# Designing a minibinder against an Apea-like HEPN domain

The site on this Apea-like HEPN domain-containing protein, from Gammaproteobacteria, posed a problem of mixed chemistry. Its helices and loops placed aromatic and aliphatic side chains among arginines, carboxylates and amides, so a binder had to cover nonpolar surface without stranding the polar groups beside it. Every structure and outcome here was computed, and none was measured.

Target sequence: MIDPTDWICSKESTYSNLSPEEKKAISEFFLIWSYFESQVLNCSANRTSFFNLATNLQNSGKISEIGLNELVTYFKERYLSGGSFNDRYAALELEKSRNPPEVDSMLLEDSTDQITKLVGCLFVVYRFRNNLFHGPKWRYKLSEQESNMTKACQFMIKIIDNA

Starting minibinder, 85 residues: GIAMLKYLLSEAQKYLRKLKAAIKAQRAAGEPNPDVKKYLRIAKKFAAVYREEVDAYEAEPGKKVDNAGETDAFFADYKETLKLV

Folding the sequences together gives this model.
Amino acid sequence: MIDPTDWICSKESTYSNLSPEEKKAISEFFLIWSYFESQVLNCSANRTSFFNLATNLQNSGKISEIGLNELVTYFKERYLSGGSFNDRYAALELEKSRNPPEVDSMLLEDSTDQITKLVGCLFVVYRFRNNLFHGPKWRYKLSEQESNMTKACQFMIKIIDNA
Amino acid sequence: GIAMLKYLLSEAQKYLRKLKAAIKAQRAAGEPNPDVKKYLRIAKKFAAVYREEVDAYEAEPGKKVDNAGETDAFFADYKETLKLV
């Protein structure tokens, strides 16, 4: 019987060179994203489902309970250098998701409202999912994703628990 | 749905108009805001992107689409390929 993990390690040195913690974070992200999309996005990740989710959390008084400001701070530190977008921001490939302005507003404008901040964060997490599923990150960038995957999973778990 | 997207577009257009008026008033008063280019660029992006999504929804009513864009691009490429076969 072919062990799938042994098989993918034989095919991709970028995966086989990951630490056990990195491999676990990637696997948990796929699992949690699938569950998240089914539970709170009505099985479809798009602007409408993101705004519906964010509005529901705000209306129930729960938007402050999901660690939103902590995640926004993490994304600002990761995607800005000297107040400007860096190479990690470019690597999100936001143009493939119609250049969501909510991401720019969340990163650059401190006055952005909580609903828009949350939608911006959801688009970033959605880019993590798409870049893993459909992108060249299998070839070049898996090793830099553990922190992203861990933060995204904790964020999604808190949303599910509060939705 | 389309009602949510139309609401978002209306709000983005209202904000852009208010921002342009504020910029004009600041300039006339001799008090230009150095951050205005950043705010204006983002506000224009909101209006443009939300307009595009409303237009796409109205062009194909009733179709559920992944508004993150990637699935739509895949299906467009796939349909073009099928025409070649």

In the starting model, the binder's first helix laid M4 and L8 against target F51. Its second helix ran along the target's P101 to E109 stretch and also met target R47, while a binder loop reached target N46, R127 and N130. Each step mutated the running best and was compared with it.

## Step 1: N33D

The model suggested that N33D left affinity for the target higher than before. Binder position 33 lay in a loop and made no lasting target contact as either asparagine or aspartate. The mutation added a negative charge with little change in shape, but the contacts did not explain the gain. N33D was carried forward.

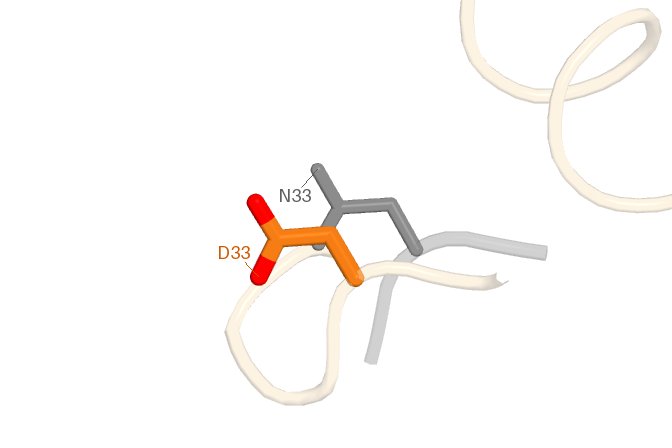
Binder mutation N33D, with no target residue near enough to draw; close-ups show the old side chain in gray, the new one in orange and target residues in blue. Dashes in these pictures mark polar contacts in a single prediction; the text counts only contacts that most of the models share.

## Step 2: M4E and N67W

The M4E/N67W variant was predicted to be a far worse binder than the running best. Binder M4 had rested against target F51 and N52, while loop residue N67 had grazed target S44 and A45. The variant could not be placed reliably on the target. Either a carboxylate facing an aromatic ring or a bulky indole in the loop could have been responsible. Both mutations were dropped.

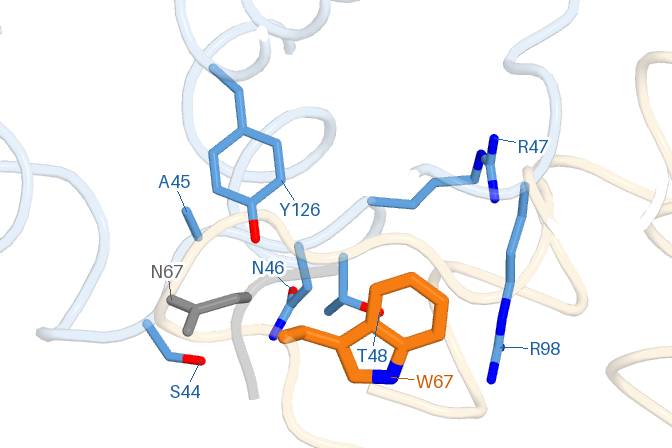
N67W, with the variant overlaid on the earlier pose, near target S44, A45, N46, R47, T48, R98 and Y126.

## Step 3: V65Y

What V65Y produced in the model was essentially unaltered binding. The binder's loop valine had made no persistent target contact, whereas the longer tyrosine reached target N46. A ring against this polar loop residue apparently added little, and V65 stayed.

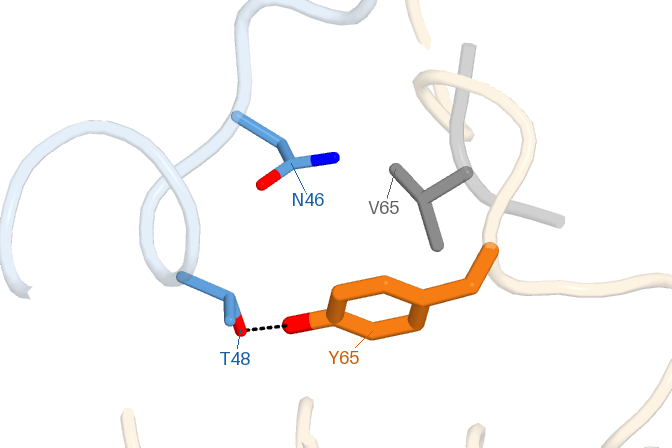
V65Y beside target N46 and T48.

## Step 4: Y39K and Y78R

The binder was altered by Y39K and Y78R, and its predicted grip on the target tightened. On the second helix, Y39 had lain against target E109; the lysine only brushed target E109 and S111. Position 78, on the third helix, had no stable target contact before or after. Elsewhere, the backbone of binder G1 gained a hydrogen bond to target T48, binder E53 gained a salt bridge to target R98, and binder I42 lost contact with target D104.

A positive charge may have suited the acidic surface around target E109, although the lysine formed no salt bridge. Neither mutation could be credited alone, and both were carried forward.

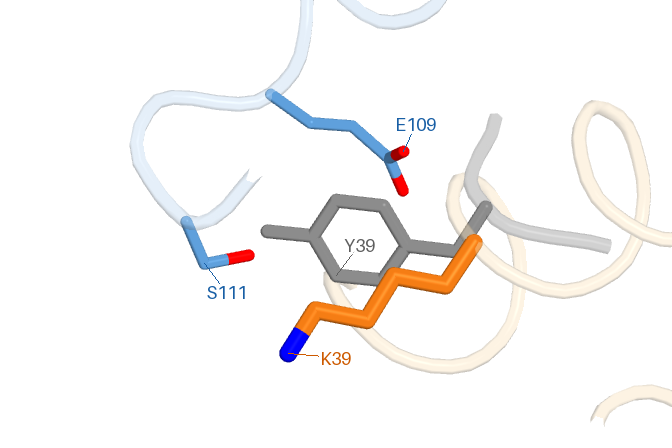
Y39K beside target E109 and S111.

## Step 5: V49A

Modelling suggested that V49A left affinity far lower than before. Both valine and alanine, on the binder's second helix, contacted target P101, but the pose shifted. Binder K45 came away from target N99 and P101, and the bond from binder G1 to target T48 disappeared; a new contact between binder N67 and target N46 did not compensate. Valine's branched side chain probably filled the space against the proline ring and held the helix in position. V49 was retained.

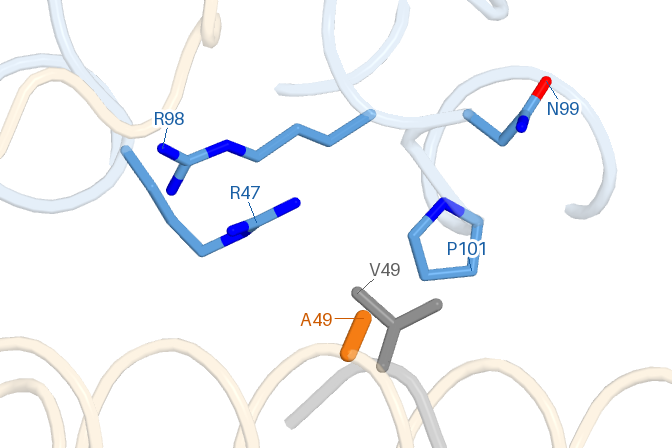
V49A among target R47, R98, N99 and P101.

## Step 6: N67W

The N67W variant was computed to be about as good a binder as the running best. Binder N67, which by now leaned on target Y126, gave way to a tryptophan that skimmed target A45, N46, Y126 and R129. The pose moved, binder D66 gained a hydrogen bond to target S44, and binder E53 lost its salt bridge to target R98. The mutation was not kept. Its tolerance here pointed to M4E as the likelier problem in step 2, though the background had since changed.

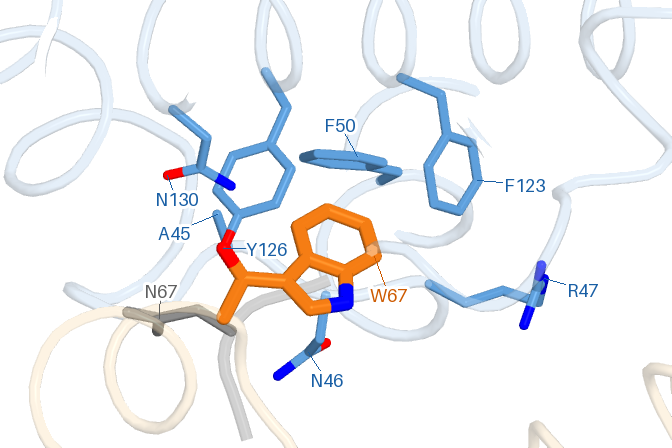
N67W among target A45, N46, R47, F50, F123, Y126 and N130.

## Step 7: A56Q

What A56Q produced was virtually unchanged predicted binding. Binder A56, on the second helix, had only just reached target R98, whereas glutamine hydrogen-bonded to it, as did the backbone of binder G69. Binder L82 also met target Y140. However, binder E53 lost its salt bridge to R98, so the arginine seemed to have traded partners with no net benefit. A56 stayed.

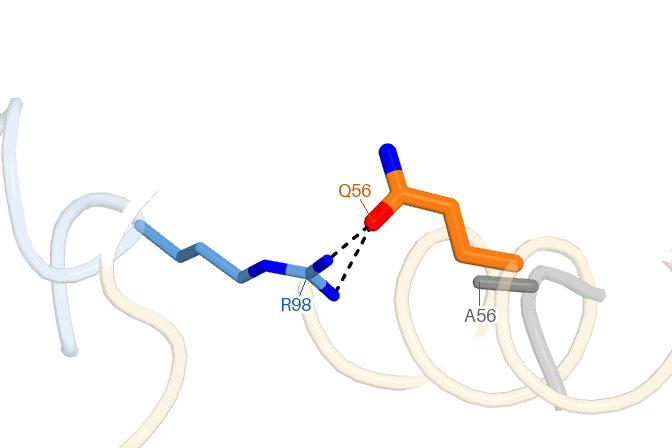
A56Q beside target R98.

## Step 8: Y50R

Y50R greatly loosened the binder's modelled grip. On the second helix, Y50 had nestled against target R47 and E102 and hydrogen-bonded to the latter. The variant took a different pose, in which the new arginine held no target contact. Although arginine can pair with glutamate, here it probably faced repulsion from target R47 and could not replace the rigid ring. Y50 was retained.

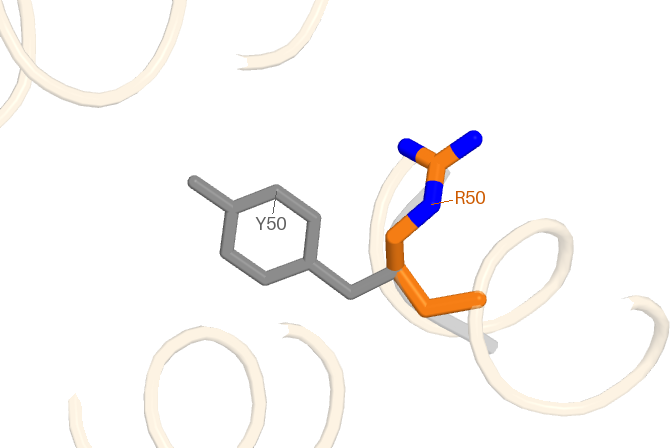
Y50R, with the old binder overlaid on the new pose and no target residue near enough to draw.

## Step 9: V49A and V65P

The model suggested that V49A with V65P left affinity much lower than before. Binder A49 still met target P101, and the loop proline lightly touched target N46 and T48, which V65 had not. In the shifted pose, binder E53 settled against target R47, but binder G1, L8 and K45 lost contact with target T48, R47 and N99, respectively. V49A alone had been enough for a large loss, so the proline's own effect was unclear. Neither was kept.

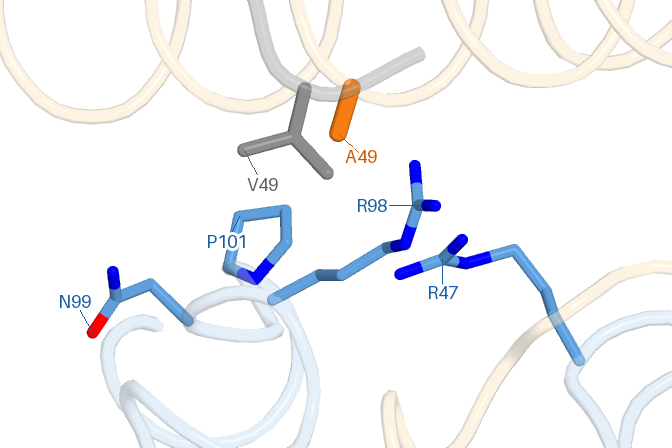
V49A, from the variant also carrying V65P, with target R47, R98, N99 and P101.

## Step 10: K39Y and V49A

The K39Y/V49A variant was predicted to bind far worse than the running best. It restored the binder's original tyrosine near target E109 and again trimmed the valine facing target P101. No dependable pose emerged. The smaller side chain at position 49 could account for a large loss, leaving the reversion's share unknown. Both were discarded.

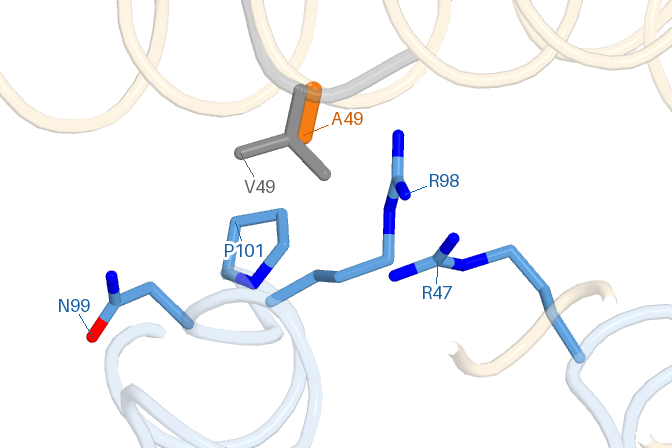
V49A, from the variant also carrying K39Y, with target R47, R98, N99 and P101.

## Step 11: F46W

What F46W produced in the prediction was much weaker binding. Binder F46, on the second helix, had fitted among target P101, E102, S105 and T116. With tryptophan, the model found no convincing arrangement of the complex. The space presumably matched a phenyl ring too closely to accept an indole. F46 stayed.

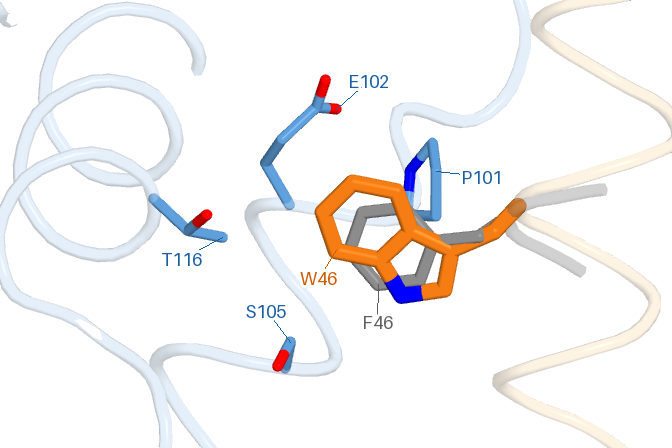
F46W among target P101, E102, S105 and T116.

## Step 12: E53M

The binder was altered by E53M, and its computed grip loosened sharply. The second-helix glutamate had formed salt bridges with target R47 and R98; methionine lay against both but could not balance their charge, the likely reason for the loss. As the pose shifted, binder L8, Y50 and N67 lost their packing against target R47, E102 and Y126, respectively, though binder D66 gained a hydrogen bond to target T48. E53 was retained.

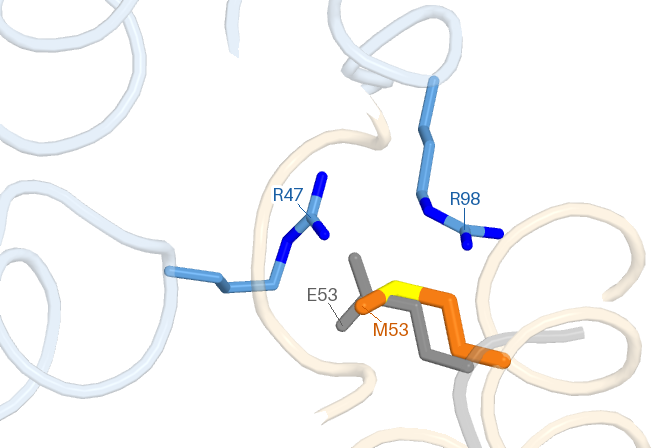
E53M beside target R47 and R98.

## Step 13: A68I

The model suggested that A68I left affinity roughly where it was. Binder A68, in a loop, had contacted target F123. Isoleucine extended to target A45, N46, F50 and Y126 as well, and its backbone hydrogen-bonded to target S97, while binder N67 lost contact with Y126. An aliphatic group should suit this aromatic patch, and the contacts did not fully explain the lack of gain. A68 stayed.

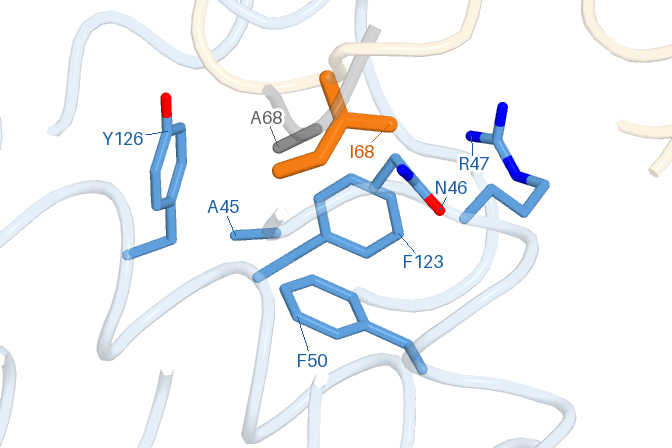
A68I among target A45, N46, R47, F50, F123 and Y126.

## Step 14: M4I

The M4I variant was predicted to be about as good a binder as the running best. Methionine, on the binder's first helix, had rested on target F51, whereas isoleucine made only glancing contact with target T48, F51 and N52. Binder G1 lost its hydrogen bond to target T48. Nonpolar character may have mattered more here than an exact fit. M4I was not adopted.

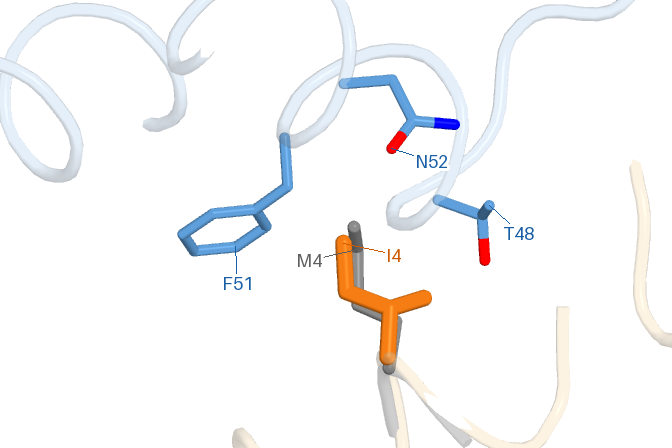
M4I beside target T48, F51 and N52.

## Step 15: A28E and V49A

What A28E and V49A produced together was far weaker modelled binding. Binder position 28, on the first helix, had no sustained target contact with either side chain. Binder A49 remained against target P101, but the pose slipped and binder K45 lost target N99 and P101, much as with V49A alone. Both mutations were dropped.

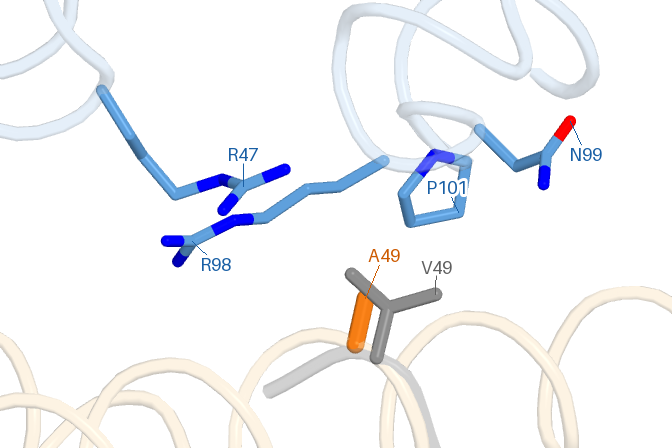
V49A, from the variant also carrying A28E, with target R47, R98, N99 and P101.

## Step 16: F46V and E70Q

F46V and E70Q together greatly loosened the predicted grip. Binder F46 had filled the space by target P101, E102, S105 and T116, and loop residue E70 had hydrogen-bonded to target N130. The variant had no trustworthy pose. Valine may have left a cavity, while glutamine removed a charge but could still hydrogen-bond in principle. Their effects could not be separated, and neither was kept.

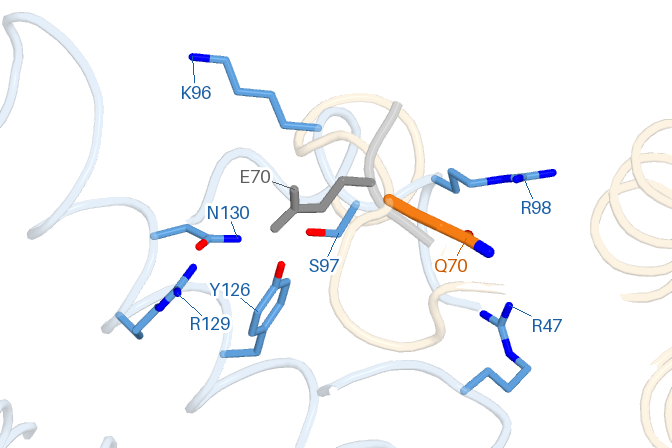
E70Q, with the variant overlaid on the earlier pose, near target R47, K96, S97, R98, Y126, R129 and N130.

## Step 17: V49A and R78Y

The model suggested that V49A with R78Y left affinity far lower than before. The restored tyrosine on the binder's third helix made no regular target contact, like the arginine it replaced. Binder A49 still met target P101, but the pose shifted, separating binder K45 from target N99 and P101, and binder G1 from target T48. This again resembled V49A alone, and both mutations were discarded.

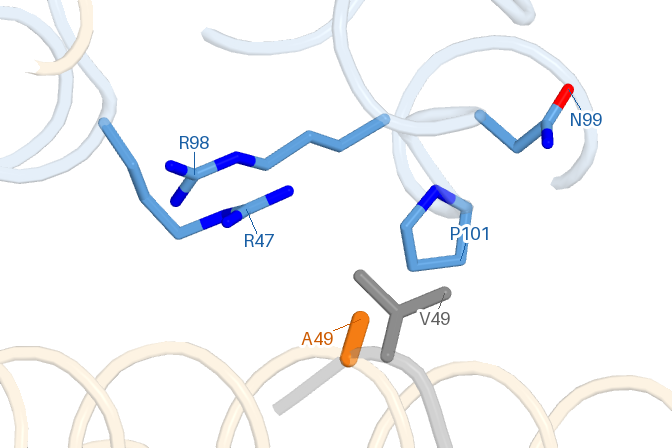
V49A, from the variant also carrying R78Y, with target R47, R98, N99 and P101.

## The resulting design

The best design came from step 4 and carried N33D, Y39K and Y78R. It was predicted to bind better than the start, with a confidently modelled interface.

Final sequence: GIAMLKYLLSEAQKYLRKLKAAIKAQRAAGEPDPDVKKKLRIAKKFAAVYREEVDAYEAEPGKKVDNAGETDAFFADRKETLKLV

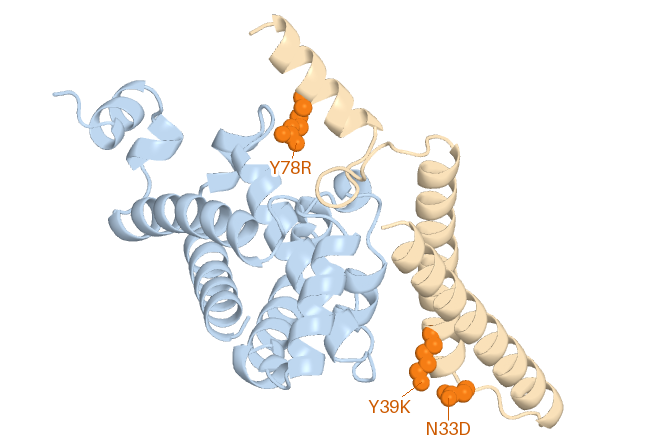
The final complex, with the target in pale blue, the binder in pale orange and side chains differing from the start as orange spheres.

## What this target wants from a binder

The predictions favored an interface carried by the binder's second helix: a phenyl ring at 46 among target P101, E102, S105 and T116; valine at 49 against target P101; a hydrogen-bonding aromatic at 50 beside target R47 and E102; and a carboxylate at 53 facing target R47 and R98. Binder I42 and K45, the latter paired with target D104, supported this core but were never mutated. Near target F51, binder position 4 accepted either nonpolar residue tried, while a negative charge there was suspect.

The predictions argued against enlarging binder F46, shrinking V49, making position 50 positive or removing the charge at 53. Larger side chains at binder positions 56, 65, 67 and 68 added contacts without a clear benefit. The predicted gains came instead from charged residues at the edge of the interface or away from it, for reasons the contacts left largely open.